Side-chain edits in a nanobody directed at a phage tail assembly protein

The target is a phage tail assembly protein from Pseudomonadota.

Target sequence: MTQHQSETNQAVAVKEDTESGRTDFASVQLDYPLKRGKTVVESVTIRRPNAGALRGLSLIDVVMMNVTTLQKLLPRITEPALTEVEIAQHVDPADLAAMGAEVAGFLVKKKDKQAFQ

Starting nanobody, numbered sequentially rather than by an antibody scheme: EVQLVESGGGLVQAGGSLRLSCAASGFTISDYDDLWYRQAPGKQRVVVANIDTFGDTFYSNSVKGRFTISRDNAKNTVYLQMNSLKPEDTAVYYCARTRVDDDEYDRHWGQGTQVTVSS

Co-folded model of the target and the binder:
């Protein structure tokens, strides 16, 4: 439940072991790779958003995969970092939806995640 | 001229530790995300750790609990403390620095440092 930083007053704090509960990155293979000059982006790694990445955005709009919201969020949390222009004009909608689904999955609580299966 | 230079790699026994450093130069002071990647032979380069401009840290599941990323802004240097090393951690490790936000993509890479973990 509460894995508070306050318990880290013991500097070695506890690290949590193999808890499979929190994953920080997810990968999306692009069905339609994105060209960037000499290179091609074939997959995108998405970092779990924190409060800083979500600043200025509505959590409901993120969970509901609002396209304008994803265009603002994805540049902050993708590797390689996608630009708003690329997302708006060059990323295929199916790939955008896959990325949006991964982002929404980070925001679903553990018990609700199983129900989505 | 912007540069990232990794150091600290080497050969180590399983269960051992290494600390990698990534010295940055030529950057003006601005907001950056710093990352460590690794590339095993024949595989694609994958992210292992990230520290954002606010100091929040992120780890791949394969290294969580064993590796720690940190940053010393005064020295413009990023570190990766690698503990409890396993043979599967063998790879070339790269640091990268990426400008945060907006419509621009701006990433710089180091040259890589080899880490070899023997069993």
């Amino acid at each position: 439940m509460t894995q508070h930083q306050s318990e880290t007053n013991q500097a070695v704090a506890v690290k949590e072991d193999t808890e499979s509960g929190r994953t920080d990155f997810a990968s999306v293979q692009l069905d339609y790779p994105l060209k960037r000059g000499k290179t091609v982006v074939e997959s995108v790694t998405i970092r779990r958003p924190n409060a800083g990445a979500l600043r200025g955005l509505s959590l409901i709009d993120v969970v509901m995969m609002n396209v304008t919201t994803l265009q603002k969020l994805l540049p902050r949390i993708t590797e390689p970092a996608l630009t708003e222009v690329e997302i708006a004009q060059h990323v295929d909608p199916a790939d955008l939806a896959a990325m949006g689904a991964e982002v929404a999955g980070f925001l679903v609580k553990k018990k609700d995640k199983q129900a989505f299966q | 001229e912007v540069q990232l230079v990794e150091s600290g790699g080497g050969l180590v026994q399983a269960g051992g530790s290494l600390r990698l450093s990534c010295a940055a130069s030529g950057f003006t002071i601005s907001d950056y995300d710093d990352l460590w990647y690794r590339q095993a032979p024949g595989k694609q380069r994958v992210v292992v750790a990230n520290i954002d401009t606010f100091g929040d840290t992120f780890y791949s599941n394969s290294v969580k609990g064993r590796f720690t990323i940190s940053r010393d802004n005064a020295k413009n240097t990023v570190y990766l403390q690698m503990n409890s090393l396993k043979p599967e951690d063998t790879a070339v490790y790269y640091c990268a620095r990426t400008r945060v936000d907006d419509d621009e993509y701006d990433r710089h890479w180091g040259q890589g440092t080899q880490v070899t973990v023997s069993s």

All structures and effects on binding are computed rather than measured, and reflect how a structure prediction model judges the interface.

(1) The first mutant carries D101T/D103T in the binder's CDR3, and predicted affinity rises. Asp101 has no stable partner, whereas Thr101 grazes target Thr83 and Glu84; position 103 lightly touches target Thr83 and Val85 before and after. Nearby, binder Val100 now packs against target Pro75, and binder Asp102 gains a main-chain hydrogen bond with target Val85. Shedding negative charge near Glu84 may let the loop settle, although neither edit can be credited alone. This mutant becomes the template, the design on which edits are made and against which they are compared.

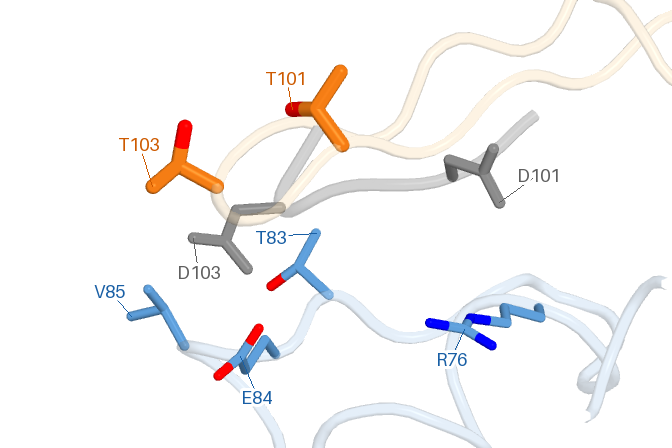
D101T/D103T near target Arg76, Thr83, Glu84 and Val85, with old side chains in gray, new ones in orange and target residues in blue. In every panel, a dashed line is a polar contact in that particular model; the description keeps to bonds found in a majority of the models.

(2) D102E, in the same loop, is predicted to be helpful. Asp102 forms main-chain hydrogen bonds with Glu84 and Val85 in a target helix. Glu102 shows only the bond to Glu84 here, but also packs against that residue despite their like charges, and binder Tyr105 gains a hydrogen bond to target Glu79. Since the charge is unchanged, the benefit plausibly comes from the longer side chain. The edit joins the template.

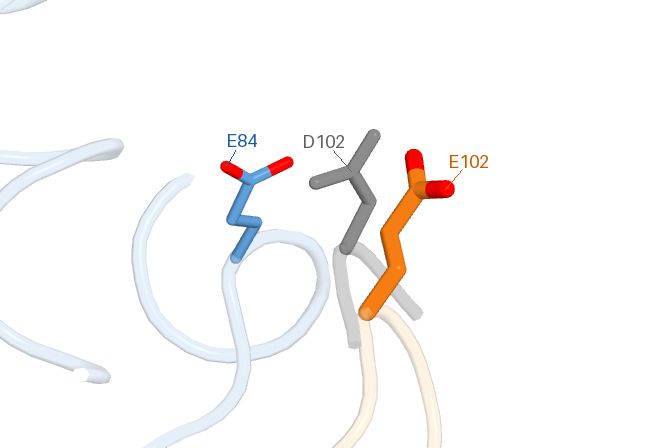
D102E beside target Glu84.

(3) With D52L/F58E/R107K, predicted affinity falls steeply. In the template's CDR2, Asp52 hydrogen-bonds to target Asn50 and Phe58 lies against target Asp24, Phe25, Arg47 and Asn50, while Arg107 of CDR3 forms a salt bridge with target Glu79. The model cannot place the mutant reliably, so no new contacts can be described. Leucine cannot make the side-chain hydrogen bond and glutamate cannot mimic the ring, but the effects are not separable here. The template is unchanged.

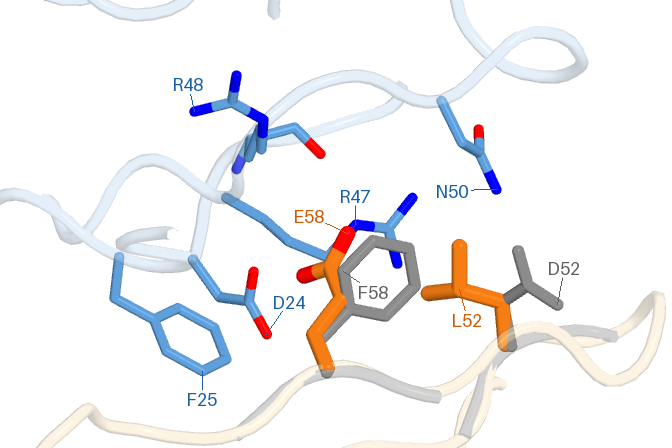
D52L and F58E, with the mutant laid onto the template's pose, near target Asp24, Phe25, Arg47, Arg48 and Asn50.

(4) The CDR3 mutant V100L/T101S/T103F is a much poorer predicted binder. Val100 nestles among target Pro75, Ala81 and Thr83, whereas Leu100 meets target Arg76 in a shifted pose. Ser101 and Phe103 lose the light contacts of the threonines. Binder Glu102 also loses its main-chain bond and packing with target Glu84, and binder Phe58 its packing on target Asn50. The larger side chains may not fit the loop's earlier seat, and none of the edits is kept.

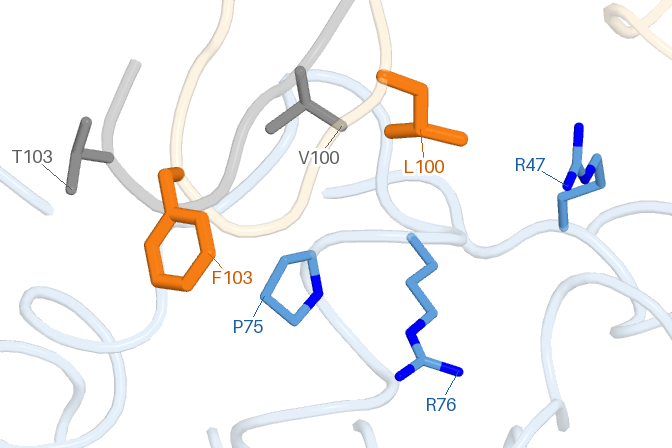
V100L and T103F, with the template laid onto the new pose, near target Arg47, Pro75 and Arg76.

(5) D33Q/N50Q/F54E, spanning CDR1 and CDR2, is expected to enhance affinity greatly. Phe54 only brushes target Arg55, but Glu54 forms a salt bridge with it. Gln33 holds target Arg47 by a hydrogen bond in place of the aspartate's salt bridge. Binder position 50 gives up its hydrogen bond to Arg47 and just touches that residue and target Phe25, while binder Leu35 gains packing on target Glu79. The new charge pair is an appealing explanation, though the glutamines may contribute too. All three edits enter the template.

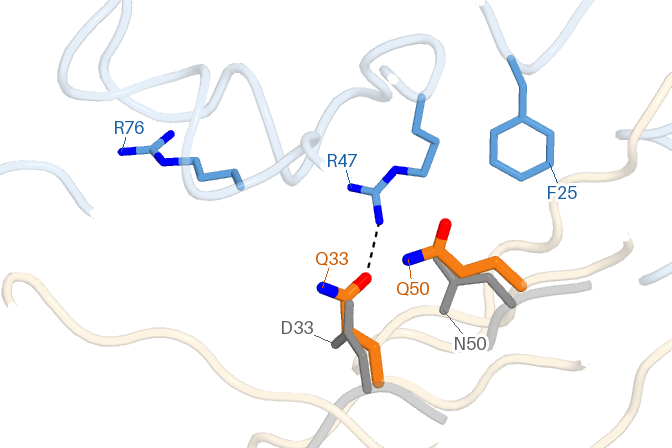
D33Q and N50Q near target Phe25, Arg47 and Arg76.

(6) F58Q, a single CDR2 edit, is predicted to be very harmful. The template's ring rests on target Asp24, Phe25, Arg47 and Asn50, and with glutamine there the model finds no dependable arrangement of the complex. A flexible amide is probably a poor substitute for a flat surface that can lie against both an aromatic ring and an arginine. Phe58 is retained.

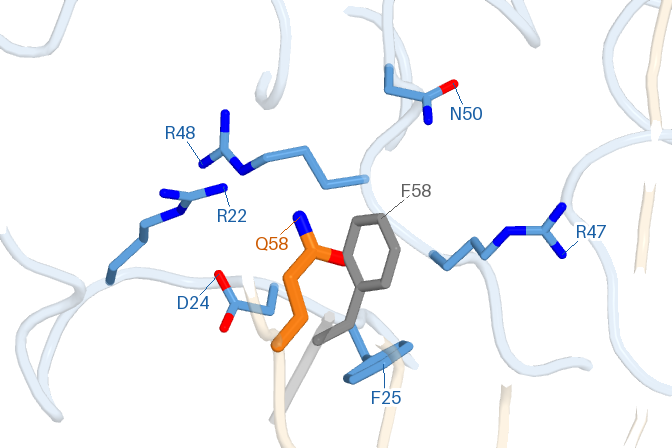
F58Q among target Arg22, Asp24, Phe25, Arg47, Arg48 and Asn50.

(7) The F58S mutant is far less likely to bind, by the model. It too cannot be positioned with confidence. Serine is small and polar, and presumably leaves empty the space that the ring fills beside target Phe25 and Arg47. The edit is set aside.

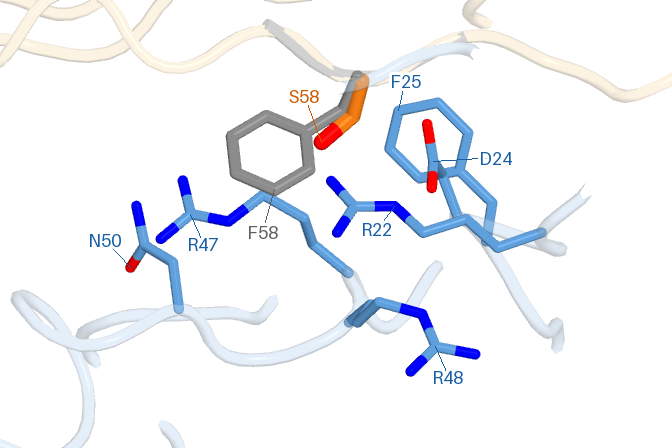
F58S, laid onto the template's pose, with target Arg22, Asp24, Phe25, Arg47, Arg48 and Asn50.

(8) At the adjacent CDR2 position, Y59I lowers predicted affinity. Both residues hydrogen-bond to target Asp24 through the binder's main chain, but the pose moves and binder Lys64 gains packing on target Ser20. Because the bond survives, the contacts do not readily explain the loss; tyrosine may help to support this part of the binder. Tyr59 stays.

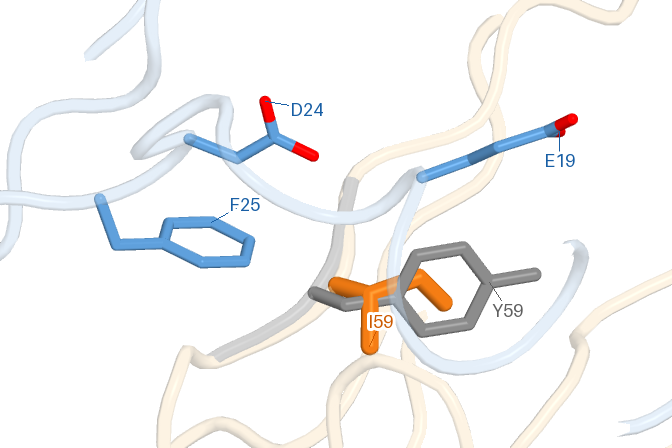
Y59I near target Glu19, Asp24 and Phe25.

(9) F58E on its own is expected to reduce affinity sharply, and is not adopted. The ring's packing gives way to a complex too uncertain to interpret. Glutamate might in principle pair with target Arg47, but it would also lie near target Asp24. Since neutral glutamine and serine also fare badly, loss of the ring is a simpler inference than repulsion, and it may be enough to account for mutant 3.

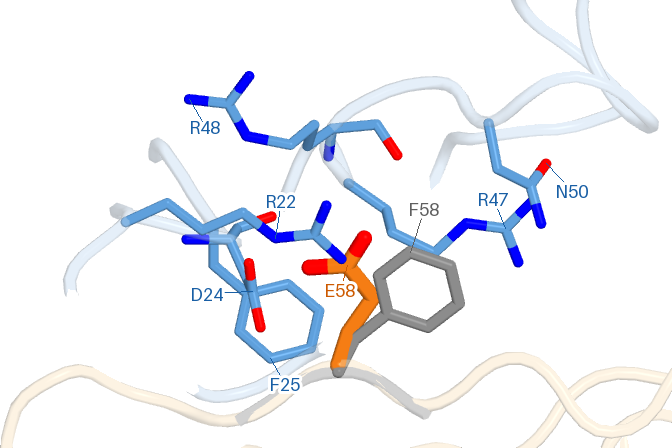
F58E, laid onto the template's pose, with target Arg22, Asp24, Phe25, Arg47, Arg48 and Asn50.

(10) Y59V/V100E gives a much poorer predicted binder. Val59 preserves the main-chain bond to target Asp24, but Glu100 merely skims target Pro75 and Arg76, where valine packs on Pro75, Ala81 and Thr83. Binder Glu102 loses its main-chain bond and packing with target Glu84, and binder Glu54 its salt bridge with target Arg55. Together with mutant 4, this suggests that a compact nonpolar residue at 100 anchors CDR3, although neither mutant isolates that position. Both edits are dropped.

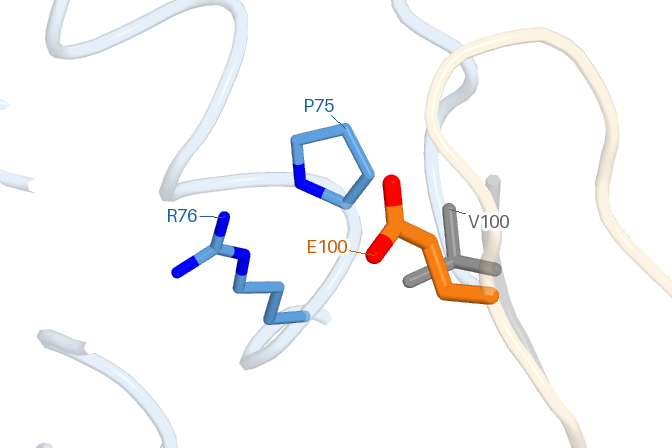
V100E, with the template laid onto the new pose, near target Pro75 and Arg76.

(11) Y59E is predicted to be harmful. The main-chain bond to target Asp24 again persists, while binder Glu102 stops packing on target Glu84. An added acid near Asp24 could be unfavorable, but uncharged isoleucine also does worse than tyrosine, so a supporting role for the ring fits better. The template stands.

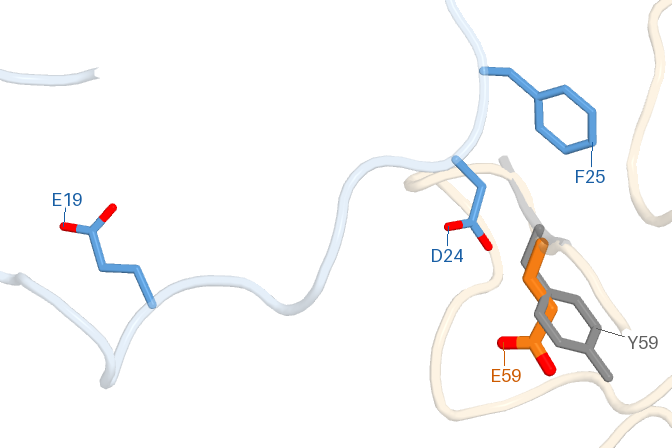
Y59E near target Glu19, Asp24 and Phe25.

(12) For T57Y/T103N, in CDR2 and CDR3, predicted affinity falls. Tyr57, like the threonine, makes only glancing contact with target Arg22 and Asp24. Asn103 packs on target Val85, where Thr103 lightly touches Thr83 and Val85. These contacts offer no clear reason for the decline, and neither edit is carried forward.

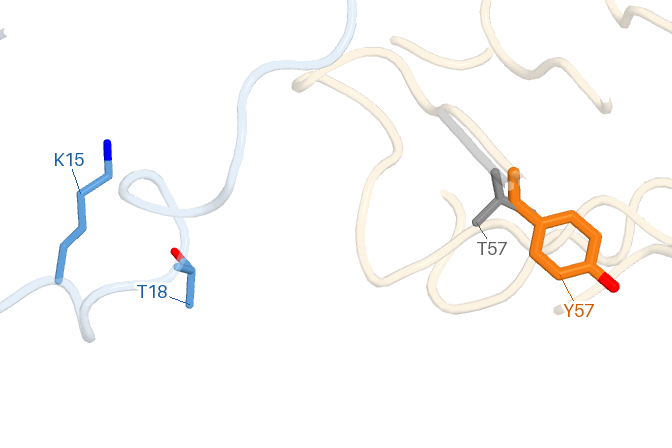
T57Y with target Lys15 and Thr18.

(13) T57I makes the nanobody less likely to bind, by the model. The threonine's faint contact with target Arg22 and Asp24 disappears, and isoleucine finds no lasting partner. So small a change at the interface explains little, though a small hydroxyl-bearing residue may suit this polar edge. Thr57 is kept.

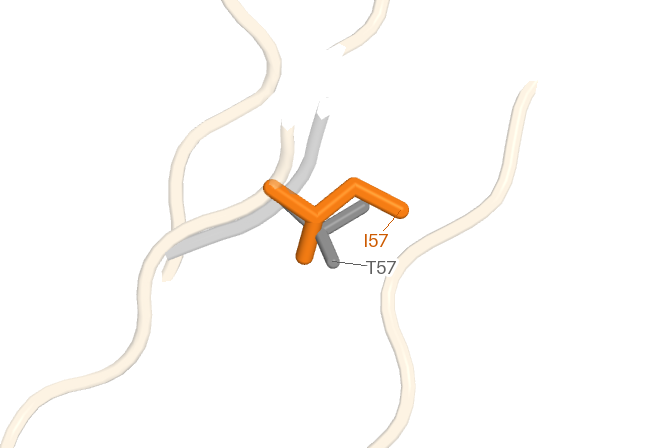
T57I, with the template laid onto the new pose and no target residue close enough to be drawn.

(14) E54Y/T57D/T98S is expected to reduce affinity. Tyr54 packs on target Gly52 and hydrogen-bonds to target Arg55, replacing the salt bridge. Asp57 remains at the fringe of target Arg22 and Asp24. In CDR3, Ser98 turns a marginal contact with target Glu79 into a hydrogen bond, while the binder's framework Tyr37 loses its packing on that residue. The new hydrogen bonds may not repay the lost charge pair, but any of the edits could contribute. None is retained.

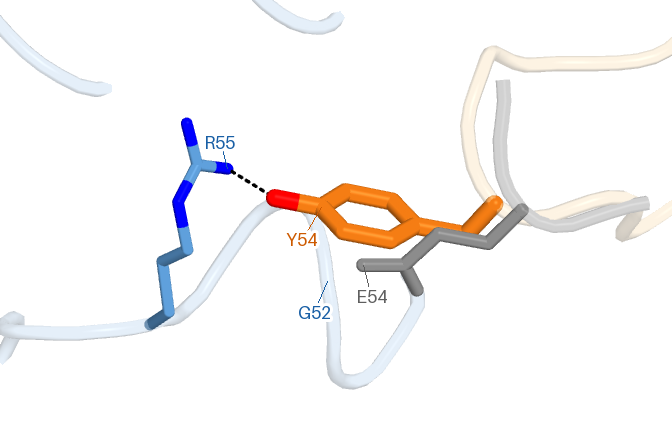
E54Y beside target Gly52 and Arg55.

(15) With the CDR3 edits T98Y/E102I, predicted affinity drops markedly. Tyr98 packs on target Ala81 instead of grazing target Glu79, and binder Leu35 loses its packing on Glu79. Ile102 keeps the current template's main-chain bonds to target Glu84 and Val85 and its packing on Glu84, while removing the like-charge pairing. As those contacts look benign, crowding by Tyr98 is a possible cause, though it is not tested separately. The mutant is discarded.

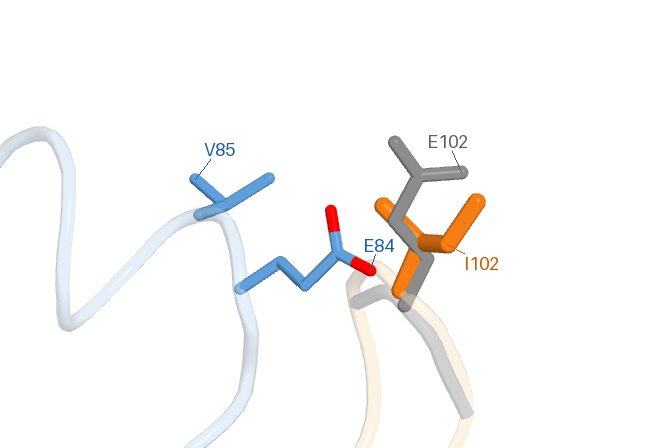
E102I beside target Glu84 and Val85.

(16) Q50D, in CDR2, is predicted to be strongly harmful. Gln50 scarcely reaches target Phe25 and Arg47, whereas Asp50 packs on both and forms a salt bridge with Arg47. Elsewhere, binder Tyr105 loses its hydrogen bond to target Glu79. The contacts hardly account for so large a fall; one possibility is that stripping water from a carboxylate beside Phe25 costs more than the salt bridge returns. Gln50 remains.

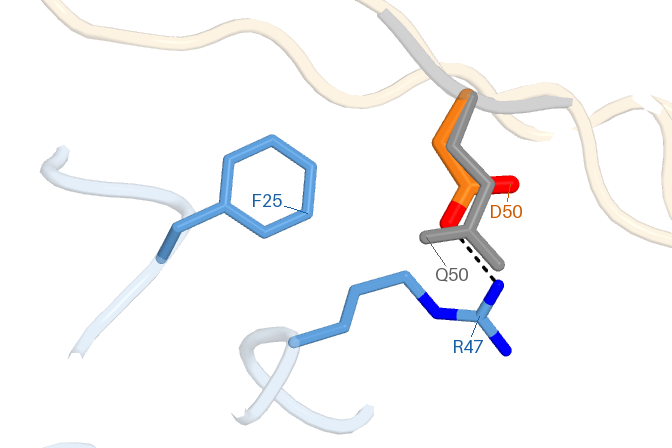
Q50D, with the template laid onto the new pose, near target Phe25 and Arg47.

(17) The mutant F58V/E102D/E104D is much less likely to bind, by the model. No trustworthy pose emerges to compare with the template, in which Phe58 covers the patch around target Phe25, Glu102 lies on target Glu84 and Glu104 brushes target Thr83. Valine is nonpolar but probably too small to replace the ring, and E102D reverses an edit predicted to help, so the loss may be shared. The template is left as it is.

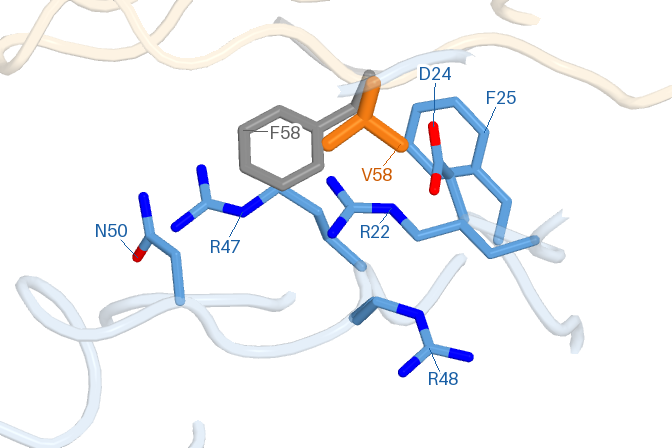
F58V, with the mutant laid onto the template's pose, among target Arg22, Asp24, Phe25, Arg47, Arg48 and Asn50.

(18) Q33W/E54K/F58Y yields a far poorer predicted binder. Trp33 trades the hydrogen bond to target Arg47 for packing on target Arg76 and Ala81. Lys54 loses the salt bridge and has no stable contact, as might be expected of a positive charge near target Arg55. Tyr58 still packs on target Asp24, Phe25 and Arg47, and hydrogen-bonds to target Arg47 and Asn50. Binder Tyr105 loses its bond to target Glu79. The edits at 33 and 54 seem the likelier causes, but tyrosine at 58 is not thereby shown to be harmless. None is adopted.

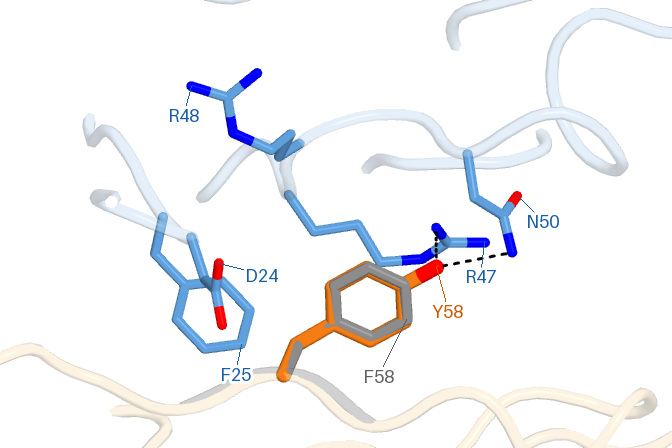
F58Y, with the template laid onto the new pose, near target Asp24, Phe25, Arg47, Arg48 and Asn50.

The highest-ranked design overall is mutant 5, which differs from the starting nanobody by D33Q/N50Q/F54E/D101T/D102E/D103T. It is a far better predicted binder than the start, and its interface is modelled with confidence.

Final sequence: EVQLVESGGGLVQAGGSLRLSCAASGFTISDYQDLWYRQAPGKQRVVVAQIDTEGDTFYSNSVKGRFTISRDNAKNTVYLQMNSLKPEDTAVYYCARTRVTETEYDRHWGQGTQVTVSS

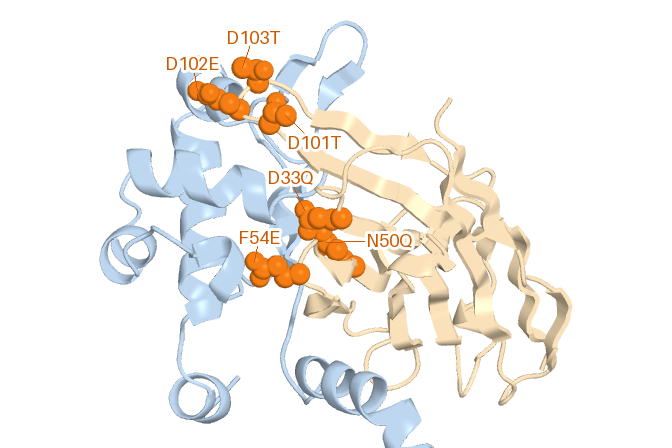
The whole final complex, with the target in pale blue, the binder in pale orange and side chains that differ from the start as orange spheres.

Against this target, the predictions favor an aromatic ring at binder position 58, where phenylalanine covers target Asp24, Phe25, Arg47 and Asn50; every mutant without a ring there loses a reliable pose. Around it they favor an acid at 54 facing target Arg55, and neutral glutamines at 33 and 50 beside target Arg47, three choices whose gain is seen as a group. Binder Asp52 and Asp56 hydrogen-bond to target Asn50, and binder Val47 packs on target Phe25. The binder's Asn61, Lys64 and Tyr59 main chain hold the target loop from Arg22 to Asp24.

In CDR3, the predictions favor a compact valine at 100 against target Pro75, Ala81 and Thr83, and glutamate over aspartate at 102, whose main chain pairs with target Glu84 and Val85. Threonines at 101 and 103 are together preferred to aspartates. Binder Tyr105 packs on target Arg36, Pro80 and Ala81, and joins binder Leu35, Tyr37 and Arg107 around target Glu79.

The clearest things to avoid are a nonaromatic residue at binder position 58 and aspartate at 50, followed by the tested replacements of Thr57 and Tyr59. Combined edits also cast doubt on a larger or charged residue at 100, bulk at 33 or 98, and a positive charge at 54. An added contact, even a salt bridge, does not by itself raise predicted affinity.